Side chain by side chain: a minibinder for a DUF4259 protein

The target is a DUF4259 domain-containing protein from Oxalobacteraceae: MGTWAIGPYGNDCAQDWVEDLQESKDLYFIEETLGNVLASEGAQELEAPYGEEGIAAAETLARLEGKGAAADEDTGEVDEWVTAVRPKYKHRPDLVEKAGRVLDLVLSEASELRQLWEEAEEYADWRASVEGIKARLAS

The starting binder has 76 residues: QSIEEDIEYFKREVERLSSPLRLKYLALLVRMKIARYKKEGRRKAIPYYHELDTNMSVERLKAEVREAIRALEALQ

The two are predicted to dock like this:
């Protein structure tokens, strides 16, 4: 129920994030999300809900950059939003850099979300998915 | 999925889980559903997550989840 897939939108936190994204017509919500996660840089802990939002924001930025993963049953609302925003989107290397740092934090030992996945058989698959977002953004 | 299906799922999970961190996260998920059914923002659930600690006993964490489930049931 809370999580049904490995991918960046396969959980309730991410889907609620995407719902809030629909109220936005620019990149501010993505920027705010990345900033909220980076507020935990150097802290003892990144809380799991912020980790889920950070992953969703990073993948959404990758999709705006033309570097998103393949569409699936979880990406419909995000892809509609991306299609609406892309005509006015210009490359944002500053946000790409921030997203990379966010994903590093999500993959770090401070990440509650990583700790939750470490208890699951699918940990390696989840980690590869997150690393894949980072790689696509850097490409 | 309906509120009745959500409640049934959460009731099953609170009895099945024994990891403190998973129980802490389950409590968040219940509170997120409450916020959604009340048409409130998801950020309303985050303060409840901050109040929980994985050093709490499994029994206490389960009690917190069950309390959240009762609050969700009250929305029916």
């Amino acid at each position: 129920m809370g999580t049904w897939a490995i991918g960046p939108y396969g959980n309730d936190c991410a889907q609620d994030w995407v719902e809030d994204l629909q109220e936005s017509k620019d990149l501010y919500f993505i920027e705010e999300t990345l900033g909220n996660v980076l507020a935990s840089e150097g802290a003892q802990e990144l809380e799991a809900p912020y980790g889920e939002e950070g992953i969703a924001a990073a993948e959404t930025l990758a999709r705006l950059e033309g570097k998103g993963a393949a569409a699936d049953e979880d990406t419909g609302e995000v892809d509609e939003w991306v299609t609406a925003v892309r005509p006015k989107y210009k490359h944002r290397p500053d946000l790409v850099e921030k997203a990379g740092r966010v994903l590093d934090l999500v993959l770090s030992e401070a990440s509650e979300l990583r700790q939750l996945w470490e208890e699951a058989e699918e940990y390696a698959d989840w980690r590869a998915s997150v690393e894949g977002i980072k790689a696509r953004l850097a490409s | 999925q309906s509120i009745e299906e959500d409640i049934e799922y959460f009731k099953r999970e609170v009895e099945r889980l024994s990891s403190p961190l998973r129980l802490k996260y389950l409590a968040l998920l219940v509170r997120m559903k409450i916020a959604r059914y009340k048409k409130e923002g998801r950020r309303k659930a985050i303060p409840y997550y901050h109040e929980l600690d994985t050093n709490m006993s499994v029994e206490r964490l389960k009690a917190e989840v069950r309390e959240a489930i009762r609050a969700l049931e009250a929305l029916q």

The target site is largely helical and acidic. Asp12, Asp16, Glu19, Asp20, Glu47, Glu53, Glu112 and Glu119 surround less polar spots at Cys13, Pro49, Tyr50 and Leu116. The binder meets it mainly with helices 2 and 3. All structures and binding outcomes here are computed, not measured. Each variant is compared with the reference, the best design so far.

1. What does Y25F do? Binder Tyr25, on helix 2, rests against target Ala48 and Leu116. Result: The variant scores below the reference. No reliable pose emerges, so a role for the missing hydroxyl is only an inference.

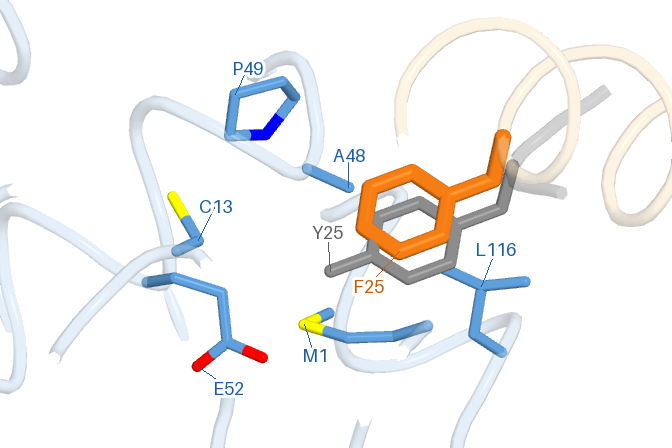
Y25F near target Ala48, Glu52 and Leu116, with the old side chain gray, the new one orange and target residues blue. These views use one predicted model apiece and draw its polar contacts as dashes; the discussion ignores those that don't recur across predictions.

2. How does I46F fare? Binder Ile46, on helix 3, touches target Tyr50. Result: The swap is predicted to boost binding and joins the reference. Phe46 reaches target Pro49 and Glu53 as well as Tyr50, so its broad ring probably covers more of this patch.

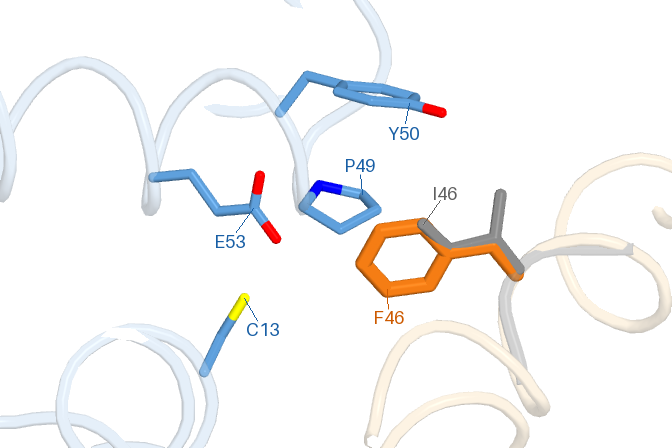
I46F with target Pro49, Tyr50 and Glu53.

3. What about K24H+Y25Q? Binder Lys24, on helix 2, forms a salt bridge with target Glu112. Beside it, Tyr25 now adds a hydrogen bond with target Glu52 to its packing. Result: The pair scores far below the reference. Its placement is uncertain, and losing the charge, the ring or both could be responsible.

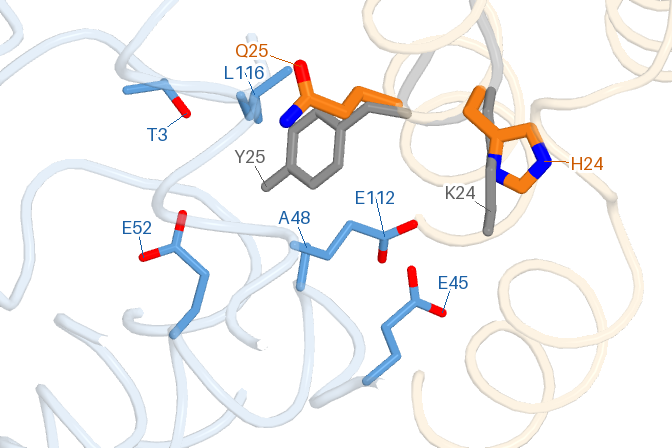
K24H+Y25Q overlaid on the reference pose, with target Glu52, Glu112 and Leu116.

4. What happens with K24M+L28F? Binder Lys24 pairs with target Glu112, and Leu28, a turn along, lies on target Pro49. Result: The swaps are predicted to be tolerated, with no clear gain, and are not kept. Met24 only grazes Glu112, while Phe28 adds target Cys13. Extra packing may offset the lost salt bridge.

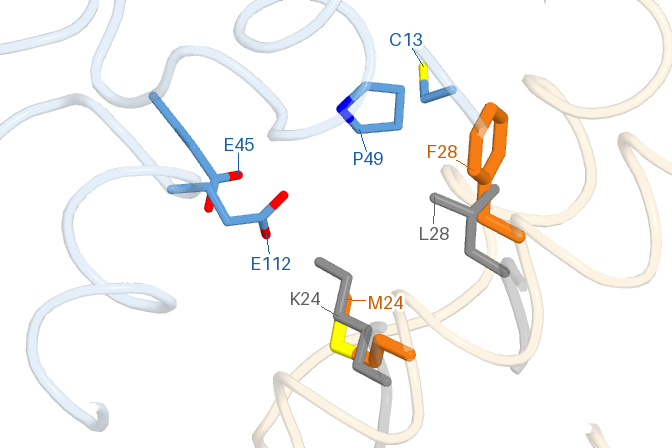
K24M+L28F with target Cys13, Pro49 and Glu112.

5. How does K24R compare? Arginine, also positive, replaces the binder lysine paired with target Glu112. Result: The swap is predicted to diminish binding. Arg24 bridges to both Glu47 and Glu112 on the target, but binder Tyr25 loses its bond to Glu52. The bulkier tip may unsettle its neighbors.

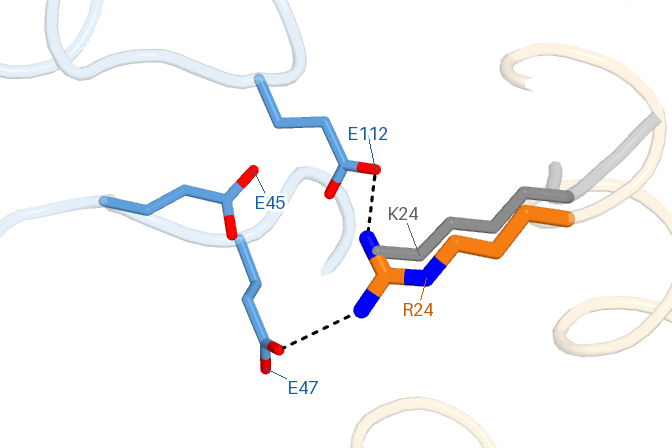
K24R with target Glu47 and Glu112.

6. What comes of Q1F+Y9W? Binder Gln1, at the chain's start, has no stable target contact in the reference, and Tyr9, on helix 1, touches target Met1. Result: The variant scores level with the reference, which stays. Phe1 brushes Met1 and Trp9 rests on it, suggesting that larger rings find little more to grip here.

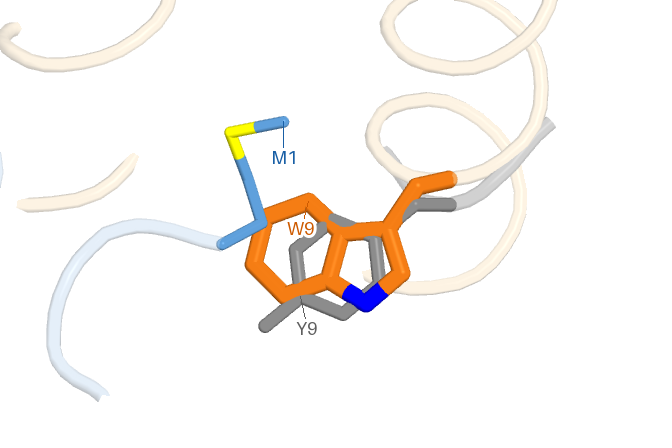
Y9W with target Met1.

7. What does L21F do? Binder Leu21, early in helix 2, sits against target Glu112, Gln115 and Leu116. Result: The swap is predicted to be very damaging. Phe21 keeps Gln115 and reaches target Glu119, but leaves Glu112 and Leu116. The ring seems too bulky to sit where leucine does.

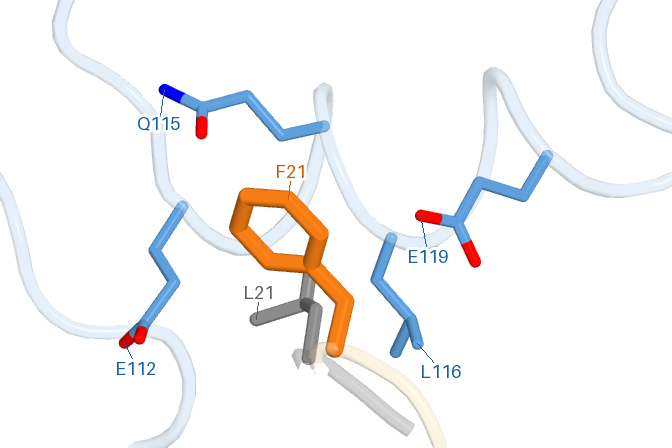
L21F with target Glu112, Gln115, Leu116 and Glu119.

8. And Y49W? Binder Tyr49, on helix 3, lies against target Glu47, Pro49 and Glu112, hydrogen bonding to the last. Result: The variant scores far below the reference. Trp49 retains these partners, including a hydrogen bond, and adds target Ala48. The contacts don't explain the drop, though the larger ring may fit awkwardly.

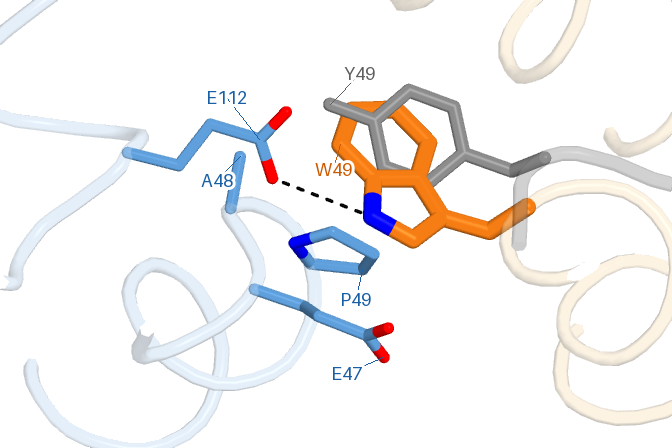
Y49W with target Glu47, Ala48, Pro49 and Glu112.

9. What is the effect of K24A? Binder Lys24, the partner of target Glu112, shrinks to alanine. Result: Predicted binding diminishes sharply. Ala24 makes no lasting target contact, and binder Tyr25 loses its bond to target Glu52. Since methionine was tolerated alongside L28F, length may matter here as well as charge.

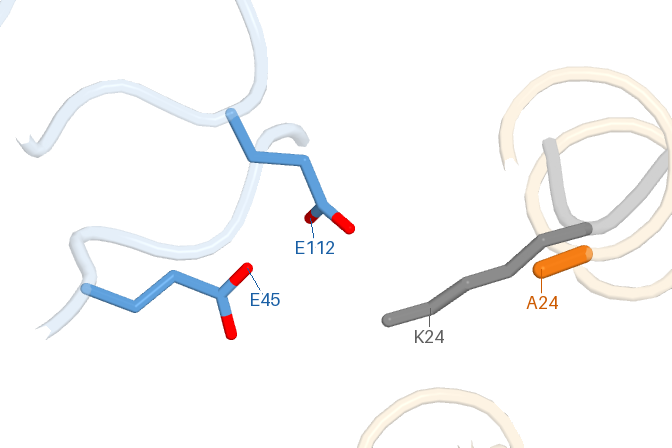
K24A with target Glu45 and Glu112.

10. How does L29E fare? Binder Leu29, midway along helix 2, touches target Gly2. Result: The swap is predicted to boost binding greatly and is carried forward. Glu29 still touches Gly2, while binder Arg42 gains a salt bridge and a hydrogen bond from its backbone to target Asp16. A polar residue may suit this edge, but Glu29's own contact doesn't explain the gain.

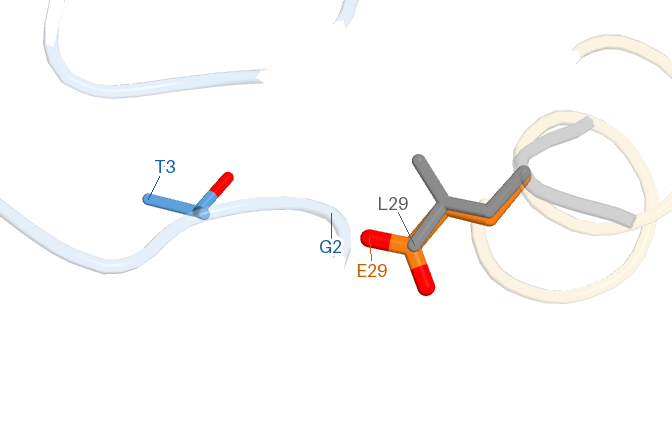
L29E with target Gly2 and Thr3.

11. What about M32R? Binder Met32, on helix 2, leans on target Cys13. Result: Predicted binding is essentially unchanged, and methionine stays. Arg32 shifts to target Asp12 and Asp16 without forming salt bridges, and binder Arg42 loses its new bonds to Asp16. The arginines may compete for the same acid.

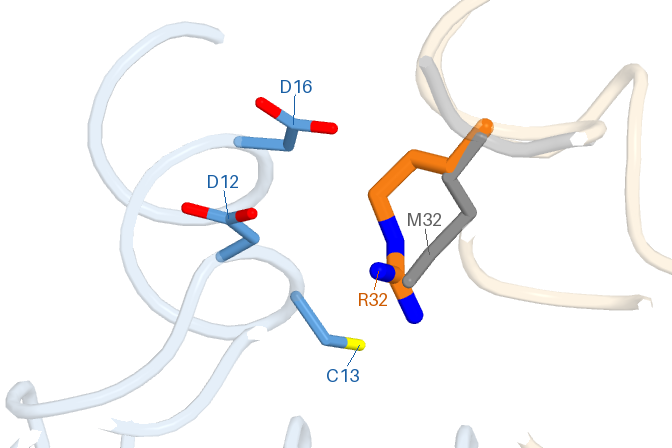
M32R with target Asp12, Cys13 and Asp16.

12. What happens with L28P+R42Y? Binder Leu28 covers target Pro49. Binder Arg42, on helix 3, touches target Cys13 and Trp17 and forms salt bridges with Asp16, Asp20 and Glu53. Result: The pair is predicted to be severely damaging, and no dependable pose is found. Proline could disrupt helix 2, and tyrosine cannot form salt bridges, so either may be at fault.

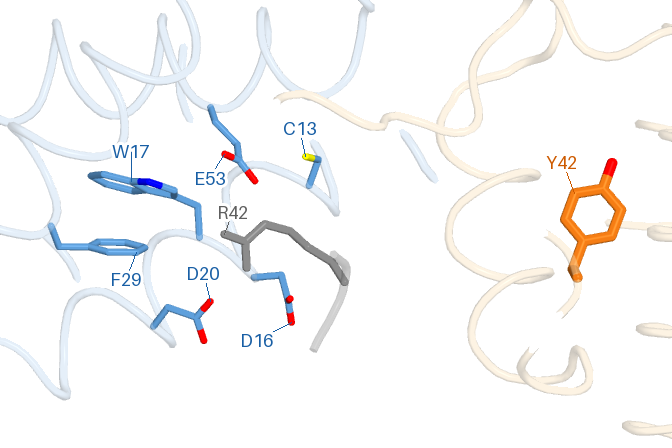
R42Y overlaid on the reference pose, with target Asp16, Trp17, Asp20 and Glu53.

13. How does L21I+L28F compare? Binder Leu21 contacts target Glu112, Gln115 and Leu116, while Leu28 contacts target Pro49. Result: The pair is predicted to be advantageous and becomes the reference. Ile21 keeps Glu112 and Leu116, Phe28 spans Pro49 and target Cys13, and binder Phe46 now reaches Cys13 too. Fuller nonpolar packing is a plausible cause, though neither swap is tested alone.

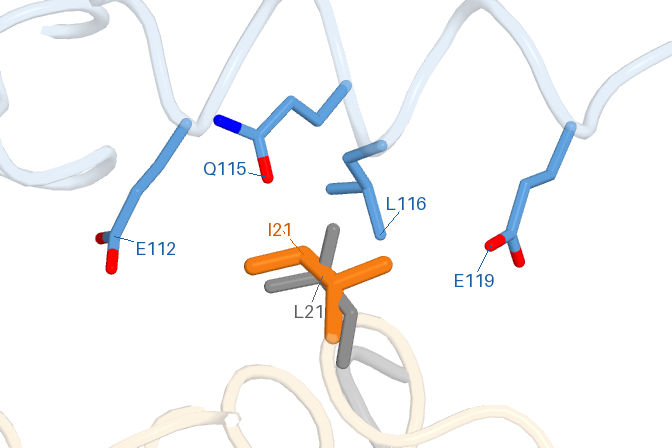
L21I with target Glu112, Gln115 and Leu116.

14. What does Y49F do? Binder Tyr49 packs against target Glu47, Pro49 and Glu112 and gives Glu112 a hydrogen bond. Result: The variant scores far below the reference. Phe49 keeps the packing but cannot make that bond, and binder Arg42 loses its bonds to target Asp16. Given the tryptophan result, both ring shape and hydroxyl probably count.

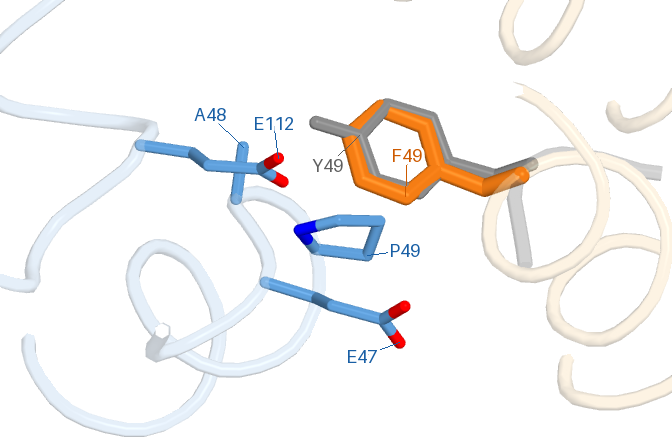
Y49F with target Glu47, Pro49 and Glu112.

15. And K33S? Binder Lys33, on helix 2, makes a salt bridge with target Asp12 in the reference. Result: The swap is predicted to diminish binding. Ser33 has no persistent target contact, and binder Arg36 loses its bridge to target Glu19. Short, neutral serine seems poorly suited to this acidic stretch.

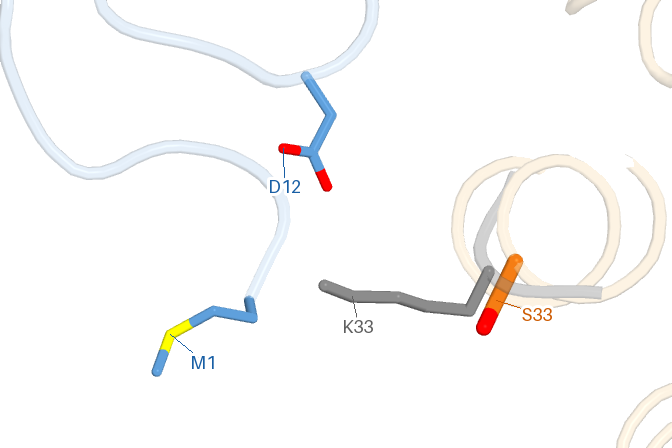
K33S with target Met1 and Asp12.

16. What comes of E29Q+Y49Q? Binder Glu29 touches target Gly2, and Tyr49 holds target Glu47, Pro49 and Glu112. Result: The pair scores far below the reference. Gln29 only skims Gly2 and Thr3 on the target, and Gln49 loses Glu112. Removing tyrosine may be enough to explain this, so the value of Glu29's charge remains unclear.

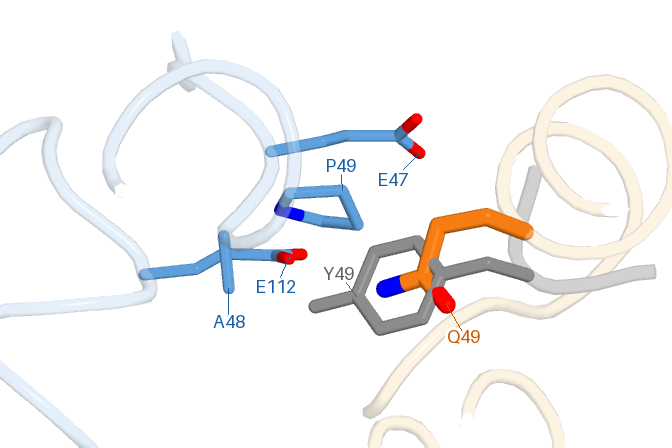
Y49Q with target Glu47, Pro49 and Glu112.

17. How does I21F fare? Binder Ile21 nestles against target Glu112 and Leu116. Result: The swap is predicted to be highly damaging. Phe21 touches target Gln115 and Leu116 but gives up Glu112, as it did before. This spot apparently prefers a compact aliphatic side chain.

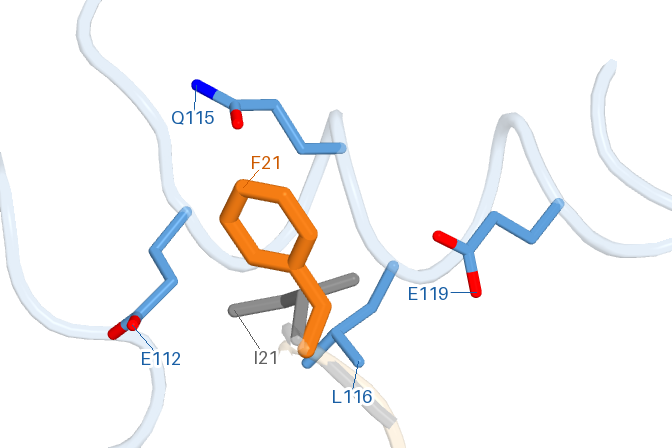
I21F with target Glu112, Gln115 and Leu116.

18. What is the effect of R22L? Binder Arg22, on helix 2, lies along target Leu116 and Glu119, forming a salt bridge with the latter. Result: The variant scores below the reference. Leu22 hardly reaches either residue, and binder Arg42's bonds to target Asp16 also lapse. Arginine's length and charge probably both help.

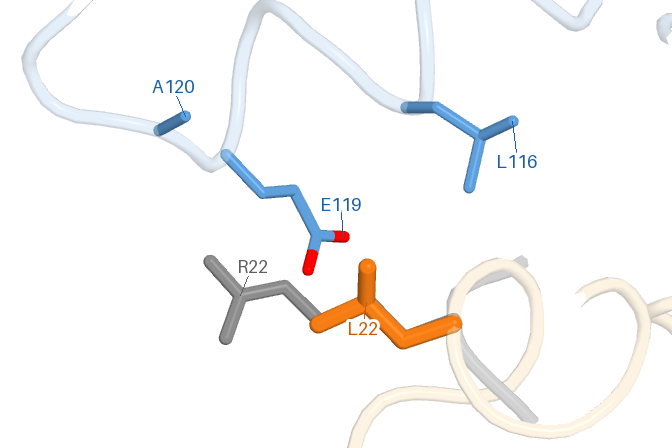
R22L with target Leu116 and Glu119.

The best design carries L21I+L28F+L29E+I46F and scores far above the start, with a confidently predicted interface: QSIEEDIEYFKREVERLSSPIRLKYLAFEVRMKIARYKKEGRRKAFPYYHELDTNMSVERLKAEVREAIRALEALQ

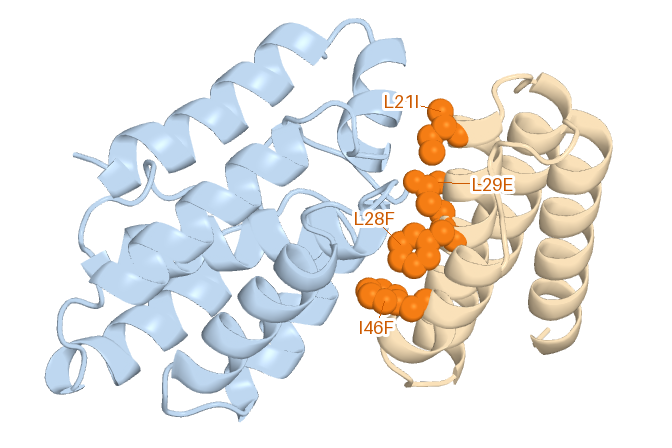
The final complex, with the target pale blue, the binder pale orange and side chains that differ from the start as orange spheres.

What does this target want? The predictions favor a nonpolar center ringed by polar contacts. Binder Phe46, and possibly Phe28, suits the target's Cys13 and Pro49 patch. Binder position 21 prefers leucine or isoleucine against target Leu116, and position 29 prefers glutamate to leucine. Tyrosine is favored at binder positions 25 and 49, bonding to target Glu52 and Glu112 respectively.

Around the rim, the predictions favor long, positive binder side chains: Arg22 for target Glu119, Lys24 for Glu112, Lys33 for Asp12 and, less directly tested, Arg42 for Asp16, Asp20 and Glu53. They argue against phenylalanine at 21, replacing either tyrosine, shortening the charged residues and, tentatively, proline within helix 2. More arginine brings no predicted benefit at 24 or 32, even on this acidic surface.